Scientist: What surface does this minibinder cover on the EfeO-type cupredoxin-like domain-containing protein from Phenylobacterium soli?

The target sequence is: MLVLGALLTVAGCGKPQPRTFTVTIADMAFGPAPADARVGDHIRFVNADMFEHTATARDGAFDLDLAPKASGEAVLSRAGQLAFYCRFHPGMTGVIAVSP

The 86-residue starting binder is: QKTIRVKFGPGDEFEYDISAFEDMKIELISEDKKHQRYRVRFKYKGKEYEESVIVPRDYEKSDEEMYDEVAFQIIMVFKNQLRRQQ

Structure prediction before any mutation:
């Protein structure tokens, strides 16, 4: 006699899977930051400019070198306001609000 | 009327009016084989600013061409900053 236990409603369904958000760099500016990023999510920086850029966290969490038309990814590892900038253009800045 | 001319590639040539940026001074601070770091000072609407920029070296460009590109990049970043405050 086969007893089918309730289908395993999988443990871990209380937390969404990590998402990847894209931040596009164009016209010497970081594009819109995600509004609902969480710790564990990924940010993919896409350099759509014809200029060399970096995506560099002020807290040291990442420092991505982005040749023209290149992309790079970083993991959001801490909650809070994550400030980032381009090392080549220090006035080129952005912020991501990261929830736990 | 002051303008700069910047090329980004074949057929991508732009001319920008920089008359609002007075007393612009561009100084090469340091360089290595790949990059040059510049300091840029200027006045805008009566206030003085100092910015820096790092650009890749382009051995085919003259100093004057590099200065024009540096000016363009600083002005673009600066105008973006002004827009975000508005």
């Amino acid at each position: 006699m086969l007893v089918l236990g309730a289908l395993l409603t999988v443990a871990g369904c209380g937390k969404p899977q990590p998402r990847t958000f894209t931040v596009t760099i164009a016209d010497m500016a970081f594009g819109p930051a995600p509004a609902d990023a969480r710790v564990g999510d990924h940010i993919r920086f896409v350099n759509a400019d014809m200029f060399e850029h970096t995506a560099t966290a002020r807290d040291g969490a990442f420092d991505l070198d982005l040749a023209p038309k290149a992309s790079g990814e970083a993991v959001l590892s801490r909650a809070g306001q994550l400030a980032f900038y381009c090392r080549f253009h220090p006035g080129m800045t952005g912020v991501i609000a990261v929830s736990p | 009327q002051k303008t700069i001319r910047v090329k980004f590639g074949p057929g991508d040539e732009f001319e920008y009016d920089i008359s609002a940026f007075e007393d612009m001074k561009i100084e090469l601070i340091s360089e290595d084989k790949k990059h040059q770091r510049y300091r840029v000072r200027f006045k805008y609407k009566g206030k003085e600013y100092e910015e820096s920029v790092i650009v890749p070296r382009d051995y085919e460009k003259s100093d004057e061409e590099m200065y024009d590109e540096v000016a363009f990049q600083i002005i673009m970043v600066f105008k973006n900053q002004l827009r975000r405050q508005q």

Colleague: It covers mostly loops, where the target presents hydrophobic M28, M50, F51 and F88 alongside D27, E52 and H89. The binder meets them with helix 1 and several strands. The structures and outcomes here are all computed, with no measurements behind them. Each trial mutates the template, meaning the best binder so far.

Scientist: If V53→S goes into the binder, is the complex more or less stable?

Colleague: More stable, by prediction. On strand 5, valine rests against target H89, while serine only grazes H89 and F88. Binder H35 and V77 lose their packing on target E52 and H89, respectively, so these contacts don't explain the gain. S53 enters the template.

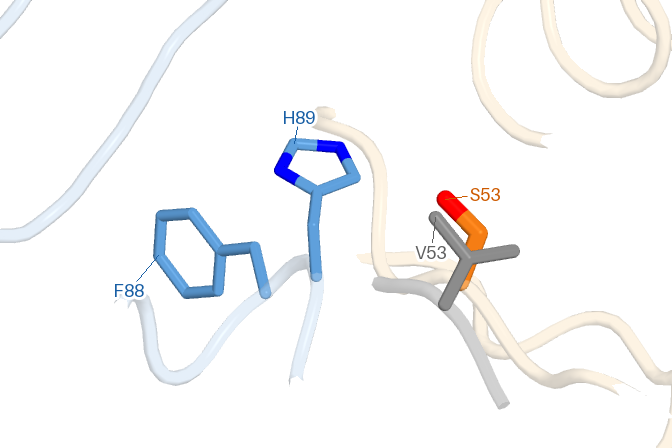
V53→S near target F88 and H89, with the old side chain gray, the new one orange and target residues blue. Only one of the repeated predictions is pictured each time, with dashes for its possible hydrogen bonds; some don't hold up in repeat predictions, and the text doesn't count them.

Scientist: Is binding preserved, improved or reduced following S53→Q?

Colleague: Predicted binding is reduced. Glutamine restores packing against target H89, but like valine it fares worse than serine, suggesting that this spot suits a smaller side chain.

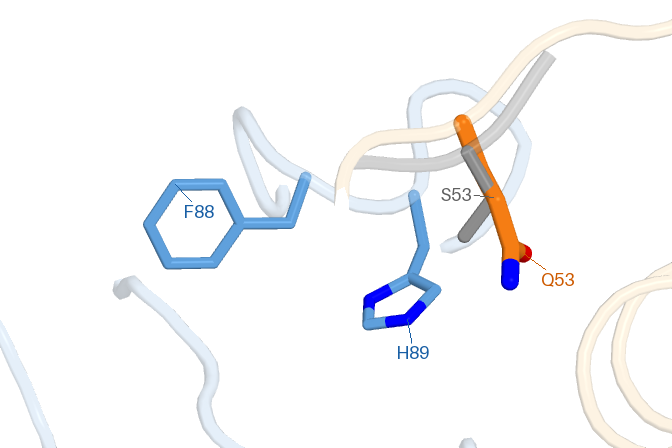
S53→Q beside target F88 and H89.

Scientist: Judge the S53→G variant: does binding drop?

Colleague: Yes, it drops in the model. Glycine still brushes target F88 but no longer reaches H89. Smallness alone seems insufficient: serine may help through its hydroxyl, or glycine may loosen the strand. S53 stays.

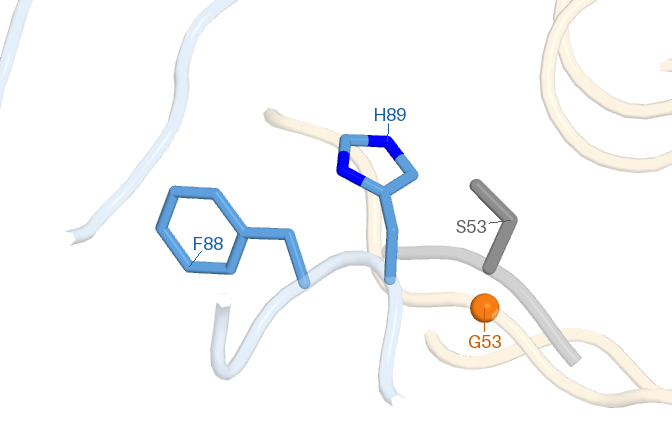
S53→G with target F88 and H89.

Scientist: Is F8→L + Q73→W + R84→M expected to enhance or reduce affinity?

Colleague: It is expected to reduce it greatly. In the template, F8 on strand 1 lies against target M50. On helix 1, Q73 packs against target M28 and F51 and hydrogen-bonds to H89, while R84 bonds to target T93. The variant has no reliable placement, so its contacts are unknown, and no single mutation can be blamed. None is kept.

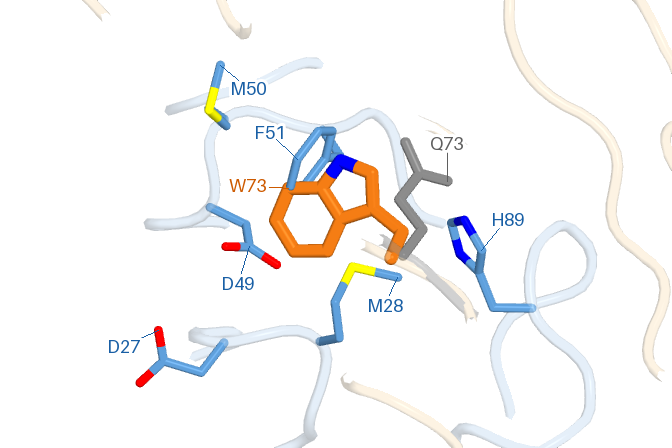
Q73→W, overlaid on the template's pose, near target residues including M28, F51 and H89.

Scientist: Is the effect of K7→W on affinity positive, negative or null?

Colleague: Negative, as computed. Neither residue at this strand 1 position steadily touches the target, and binder H35 gains packing against target E52, so the contacts leave the loss unexplained. K7 remains.

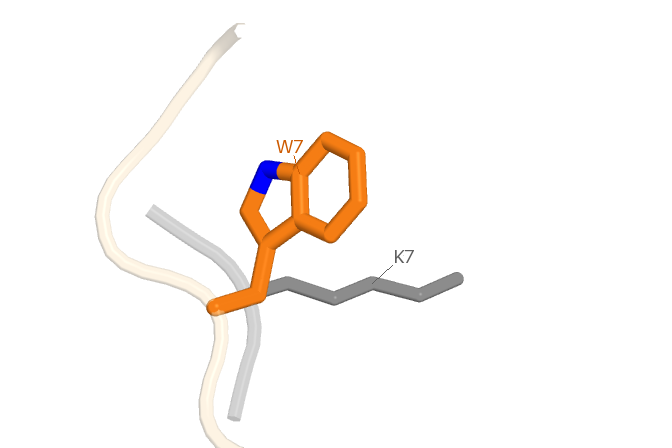
K7→W, with no target residue close enough to draw.

Scientist: With I54→T, would the complex be more or less stable?

Colleague: More stable in the prediction. Both residues pack against target F88 and join strand 5 to it through a backbone-to-backbone hydrogen bond. Elsewhere, binder H35 gains packing on target E52, and binder Q73 on target H89. Threonine keeps the branched shape that suits strands, and its smaller size may let the interface settle closer. T54 is carried forward.

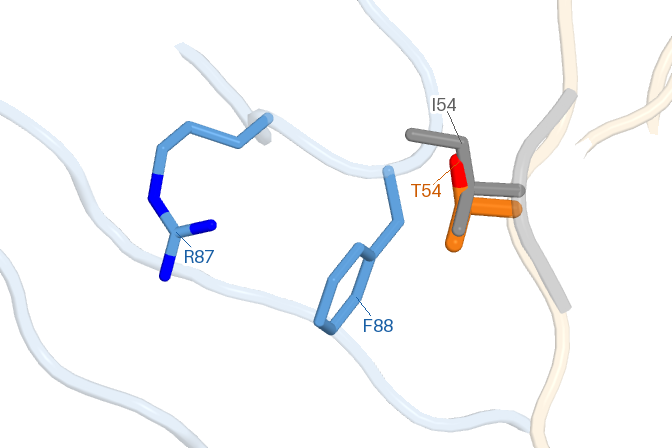
I54→T beside target R87 and F88.

Scientist: Does E51→Q + S52→T + F72→Y preserve, improve or reduce binding?

Colleague: It improves modelled binding. On strand 5, Q51 grazes target G91, where glutamate has no steady contact, and T52 skims target F88, H89 and P90 just as serine does. On helix 1, Y72 keeps phenylalanine's packing against target F51. The credit can't be divided, and all three join the template.

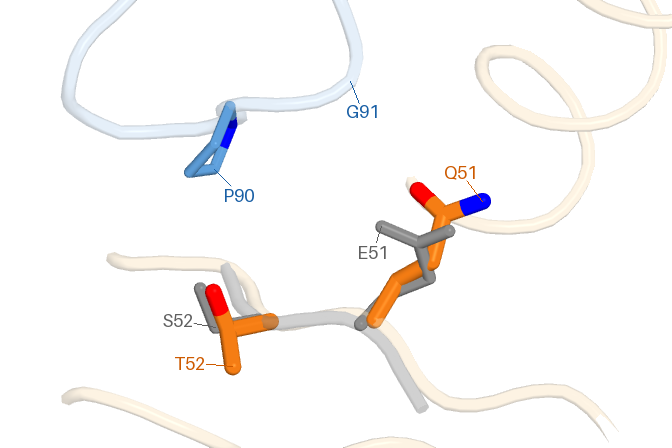
S52→T and E51→Q near target P90 and G91.

Scientist: Judge Y72→V: does binding fall?

Colleague: Yes, predicted binding falls. Valine loses tyrosine's contact with target F51. Binder E69 also stops packing there, as does binder Q73 on target H89. Valine is probably too short to replace a contact between aromatic rings, and Y72 stays.

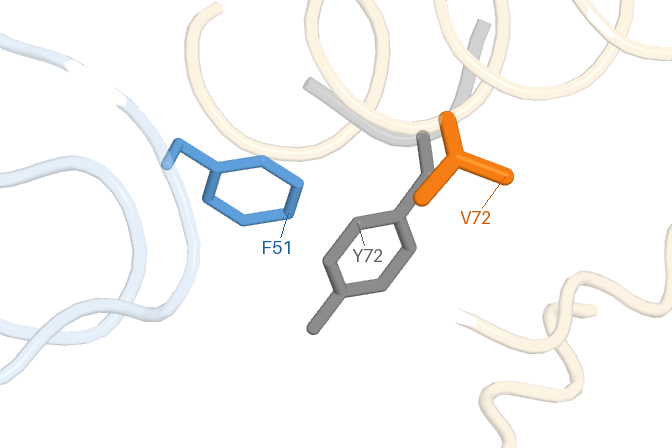
Y72→V with target F51.

Scientist: Should we expect Y72→W + M76→Q + R84→Q to enhance or reduce affinity?

Colleague: A reduction is expected. Along helix 1, W72 still meets target F51, but Q76 keeps only target M28 of methionine's contacts with D27 and M28. Q84 merely brushes target T93, which arginine hydrogen-bonds, and binder Q73 loses packing on target H89. Any of these could matter. The template is unchanged.

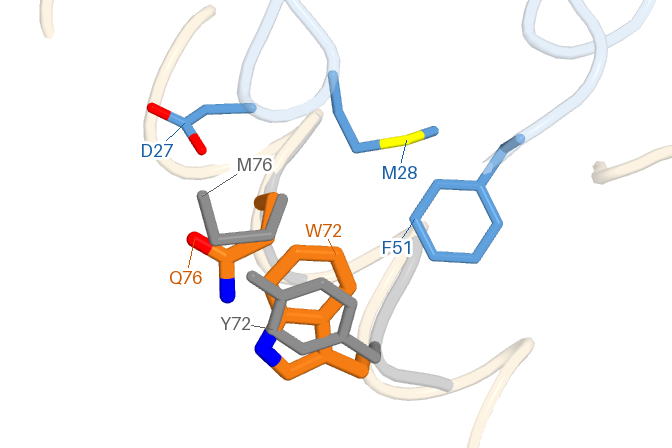
M76→Q and Y72→W near target D27, M28 and F51.

Scientist: Is the effect of Q51→L positive, negative or null?

Colleague: Negative for computed affinity. Leucine gives up glutamine's light touch on target G91, and binder Q81 loses its hydrogen bond to that residue's backbone. An amide may suit this backbone-lined edge better than a hydrocarbon. Binder Q51 is retained.

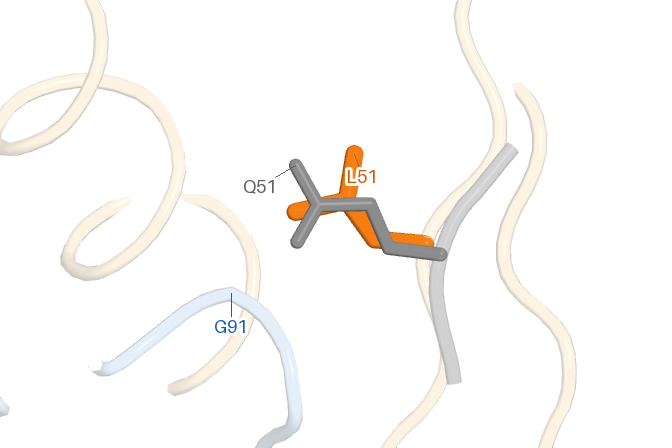
Q51→L near target G91.

Scientist: If P56→K goes in, is the complex more or less stable?

Colleague: About equally stable, by prediction. Proline on strand 5 sits against target E52, whereas lysine hardly reaches it. Placing opposite charges nearby doesn't guarantee a useful salt bridge. The template keeps P56.

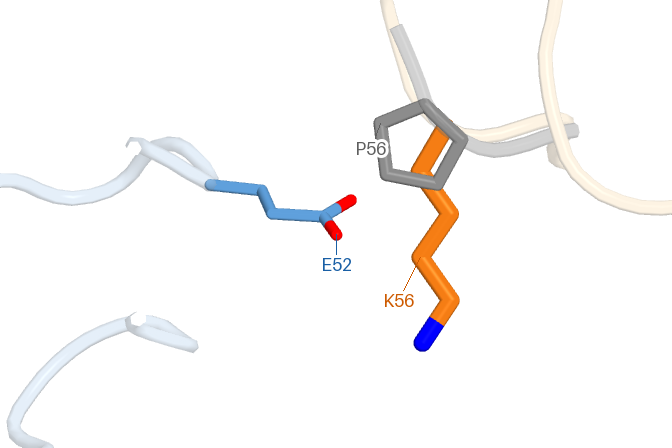
P56→K beside target E52.

Scientist: Is binding preserved, improved or reduced after F8→I?

Colleague: Improved, in the model. Both side chains pack against target M50 and F51, and binder F14 on strand 2 now reaches M50 too. Isoleucine stays hydrophobic with less bulk, which may allow that extra contact. I8 joins the template.

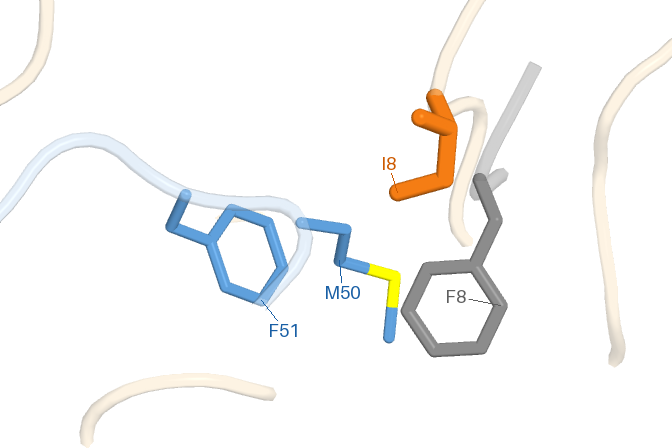
F8→I with target M50 and F51.

Scientist: Judge Q73→E: does binding drop?

Colleague: Yes, it is predicted to drop sharply. Glutamate keeps the packing on target M28 and F51 and the hydrogen bond to H89, but no longer packs against H89. The hydrogen bond that binder S53 makes to target H89 in the current template also disappears. The likely cost is burying a charge among hydrophobic groups. Q73 stays.

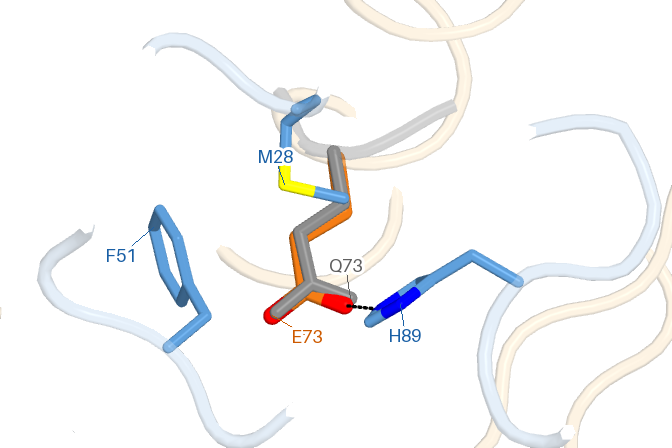
Q73→E among target M28, F51 and H89.

Scientist: Is H35→N expected to be affinity-enhancing or affinity-reducing?

Colleague: Expected to be strongly reducing. Histidine on strand 4 hydrogen-bonds to target E52 and leans on F88, while asparagine only grazes F88. The bonds from binder S53 to target H89 and from binder Q81 to target G91 go too. Asparagine presumably lacks the reach and ring surface for both jobs, and H35 remains.

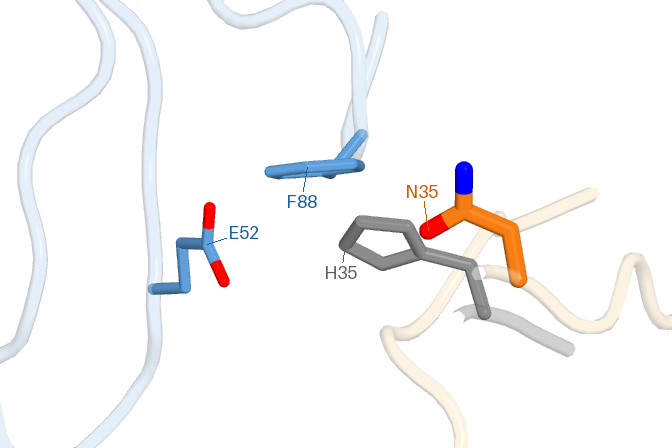
H35→N near target E52 and F88.

Scientist: Does M76→W have a positive, negative or null effect?

Colleague: A large negative one on predicted affinity. Methionine lies against target D27 and M28, but the tryptophan variant can't be positioned with confidence. A rigid double ring may not fit where a flexible chain does, though no dependable contacts confirm that. M76 is kept.

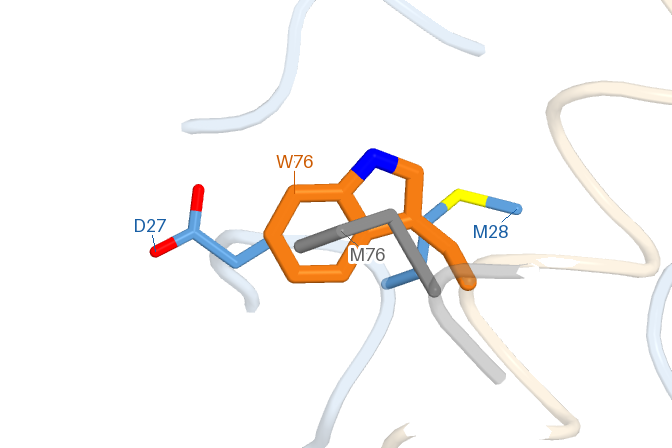
M76→W with target D27 and M28.

Scientist: Would E69→M make the complex more or less stable?

Colleague: About equally stable, as modelled. Either side chain packs from helix 1 against target F51, suggesting that this contact doesn't depend on charge. E69 stays in the template.

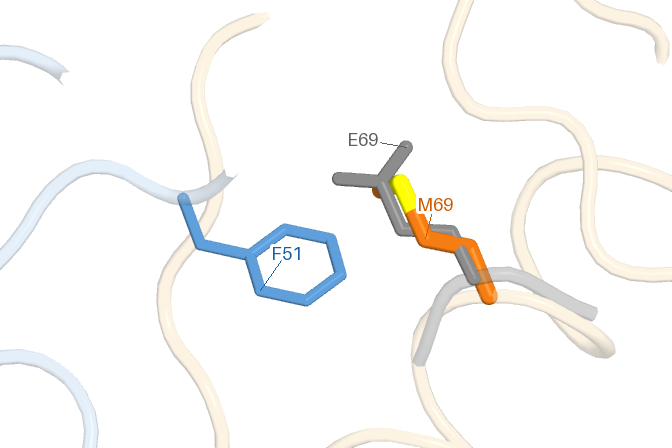
E69→M beside target F51.

Scientist: Following T54→I, is binding preserved, improved or reduced?

Colleague: Reduced, according to the prediction. The backbone bond and packing with target F88 persist, so the contacts don't show why. The reversal agrees with the earlier preference for threonine, which remains.

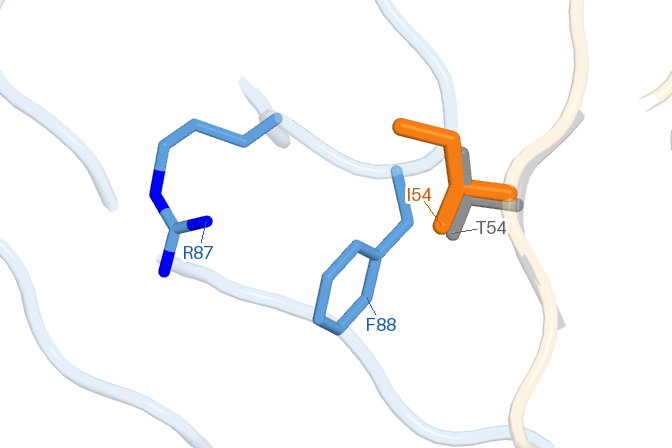
T54→I near target R87 and F88.

Scientist: Judge R84→A: does binding drop?

Colleague: No, computed binding holds steady. Alanine loses arginine's hydrogen bond to the backbone of target T93 and makes no lasting contact. That bond may be worth little because water can replace it. The template retains R84.

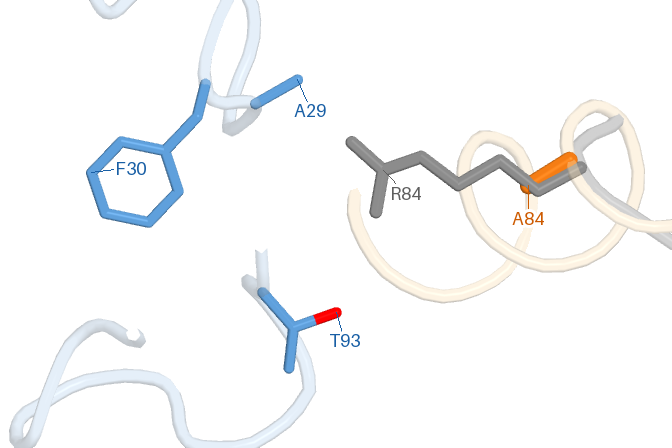
R84→A with target A29, F30 and T93.

Scientist: Is V77→A expected to enhance or reduce affinity?

Colleague: Expected to reduce it greatly. Valine on helix 1 touches target M28 and G91, while alanine reaches only M28. Binder H35, N80 and Q81 gain packing on target E52, A29 and G91, respectively, without making up the loss. Removing valine's methyl groups probably leaves a gap between the target's loops. V77 stays.

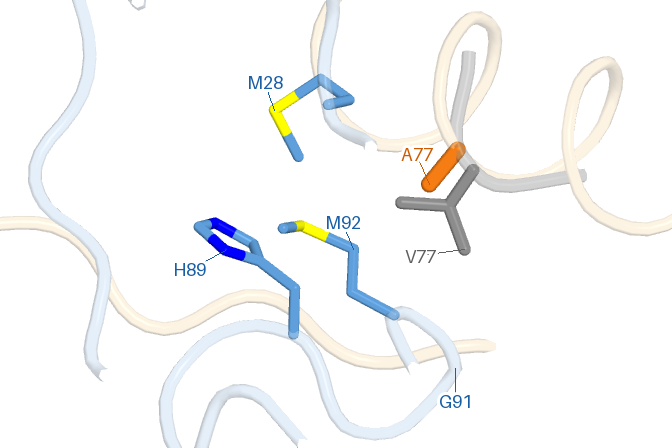
V77→A near target M28, H89, G91 and M92.

Scientist: Which design comes out best overall?

Colleague: The one carrying F8→I + E51→Q + S52→T + V53→S + I54→T + F72→Y. It is predicted to bind far better than the starting design, with a confidently modelled interface.

Its sequence is: QKTIRVKIGPGDEFEYDISAFEDMKIELISEDKKHQRYRVRFKYKGKEYEQTSTVPRDYEKSDEEMYDEVAYQIIMVFKNQLRRQQ

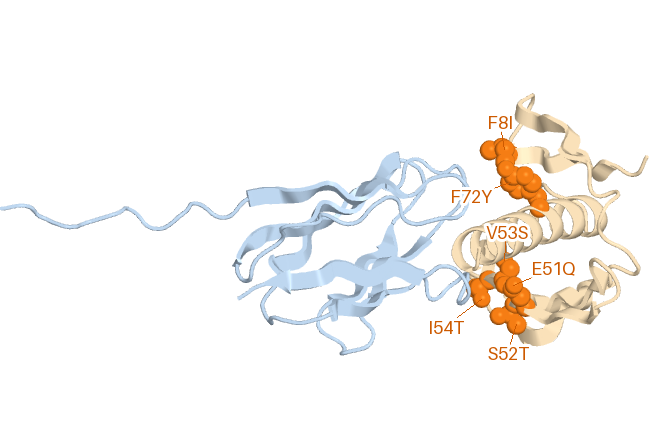
The final complex, with the target pale blue, the binder pale orange and side chains that differ from the start as orange spheres.

Scientist: So what does this target want from a binder?

Colleague: The predictions favor a helix fitted closely over target M28 and F51. That means neutral glutamine at binder position 73, bonding to target H89, with valine at 77, flexible methionine at 76 and an aromatic ring at 72. Binder N80 and Q81 add hydrogen bonds to the target's backbone, though neither is tested by mutation.

On the binder's strands, they favor histidine at 35 to span target E52 and F88, serine at 53 beside target H89, and threonine at 54 pairing with the backbone of target F88. Isoleucine at 8 suits target M50 and F51, and glutamine is preferred to leucine at binder position 51. Binder positions 56, 69 and 84 each tolerate the single mutation tried.

In the binder, the predictions argue most strongly against a negative charge at 73, a bulky ring at 76, and shorter side chains at 35 or 77.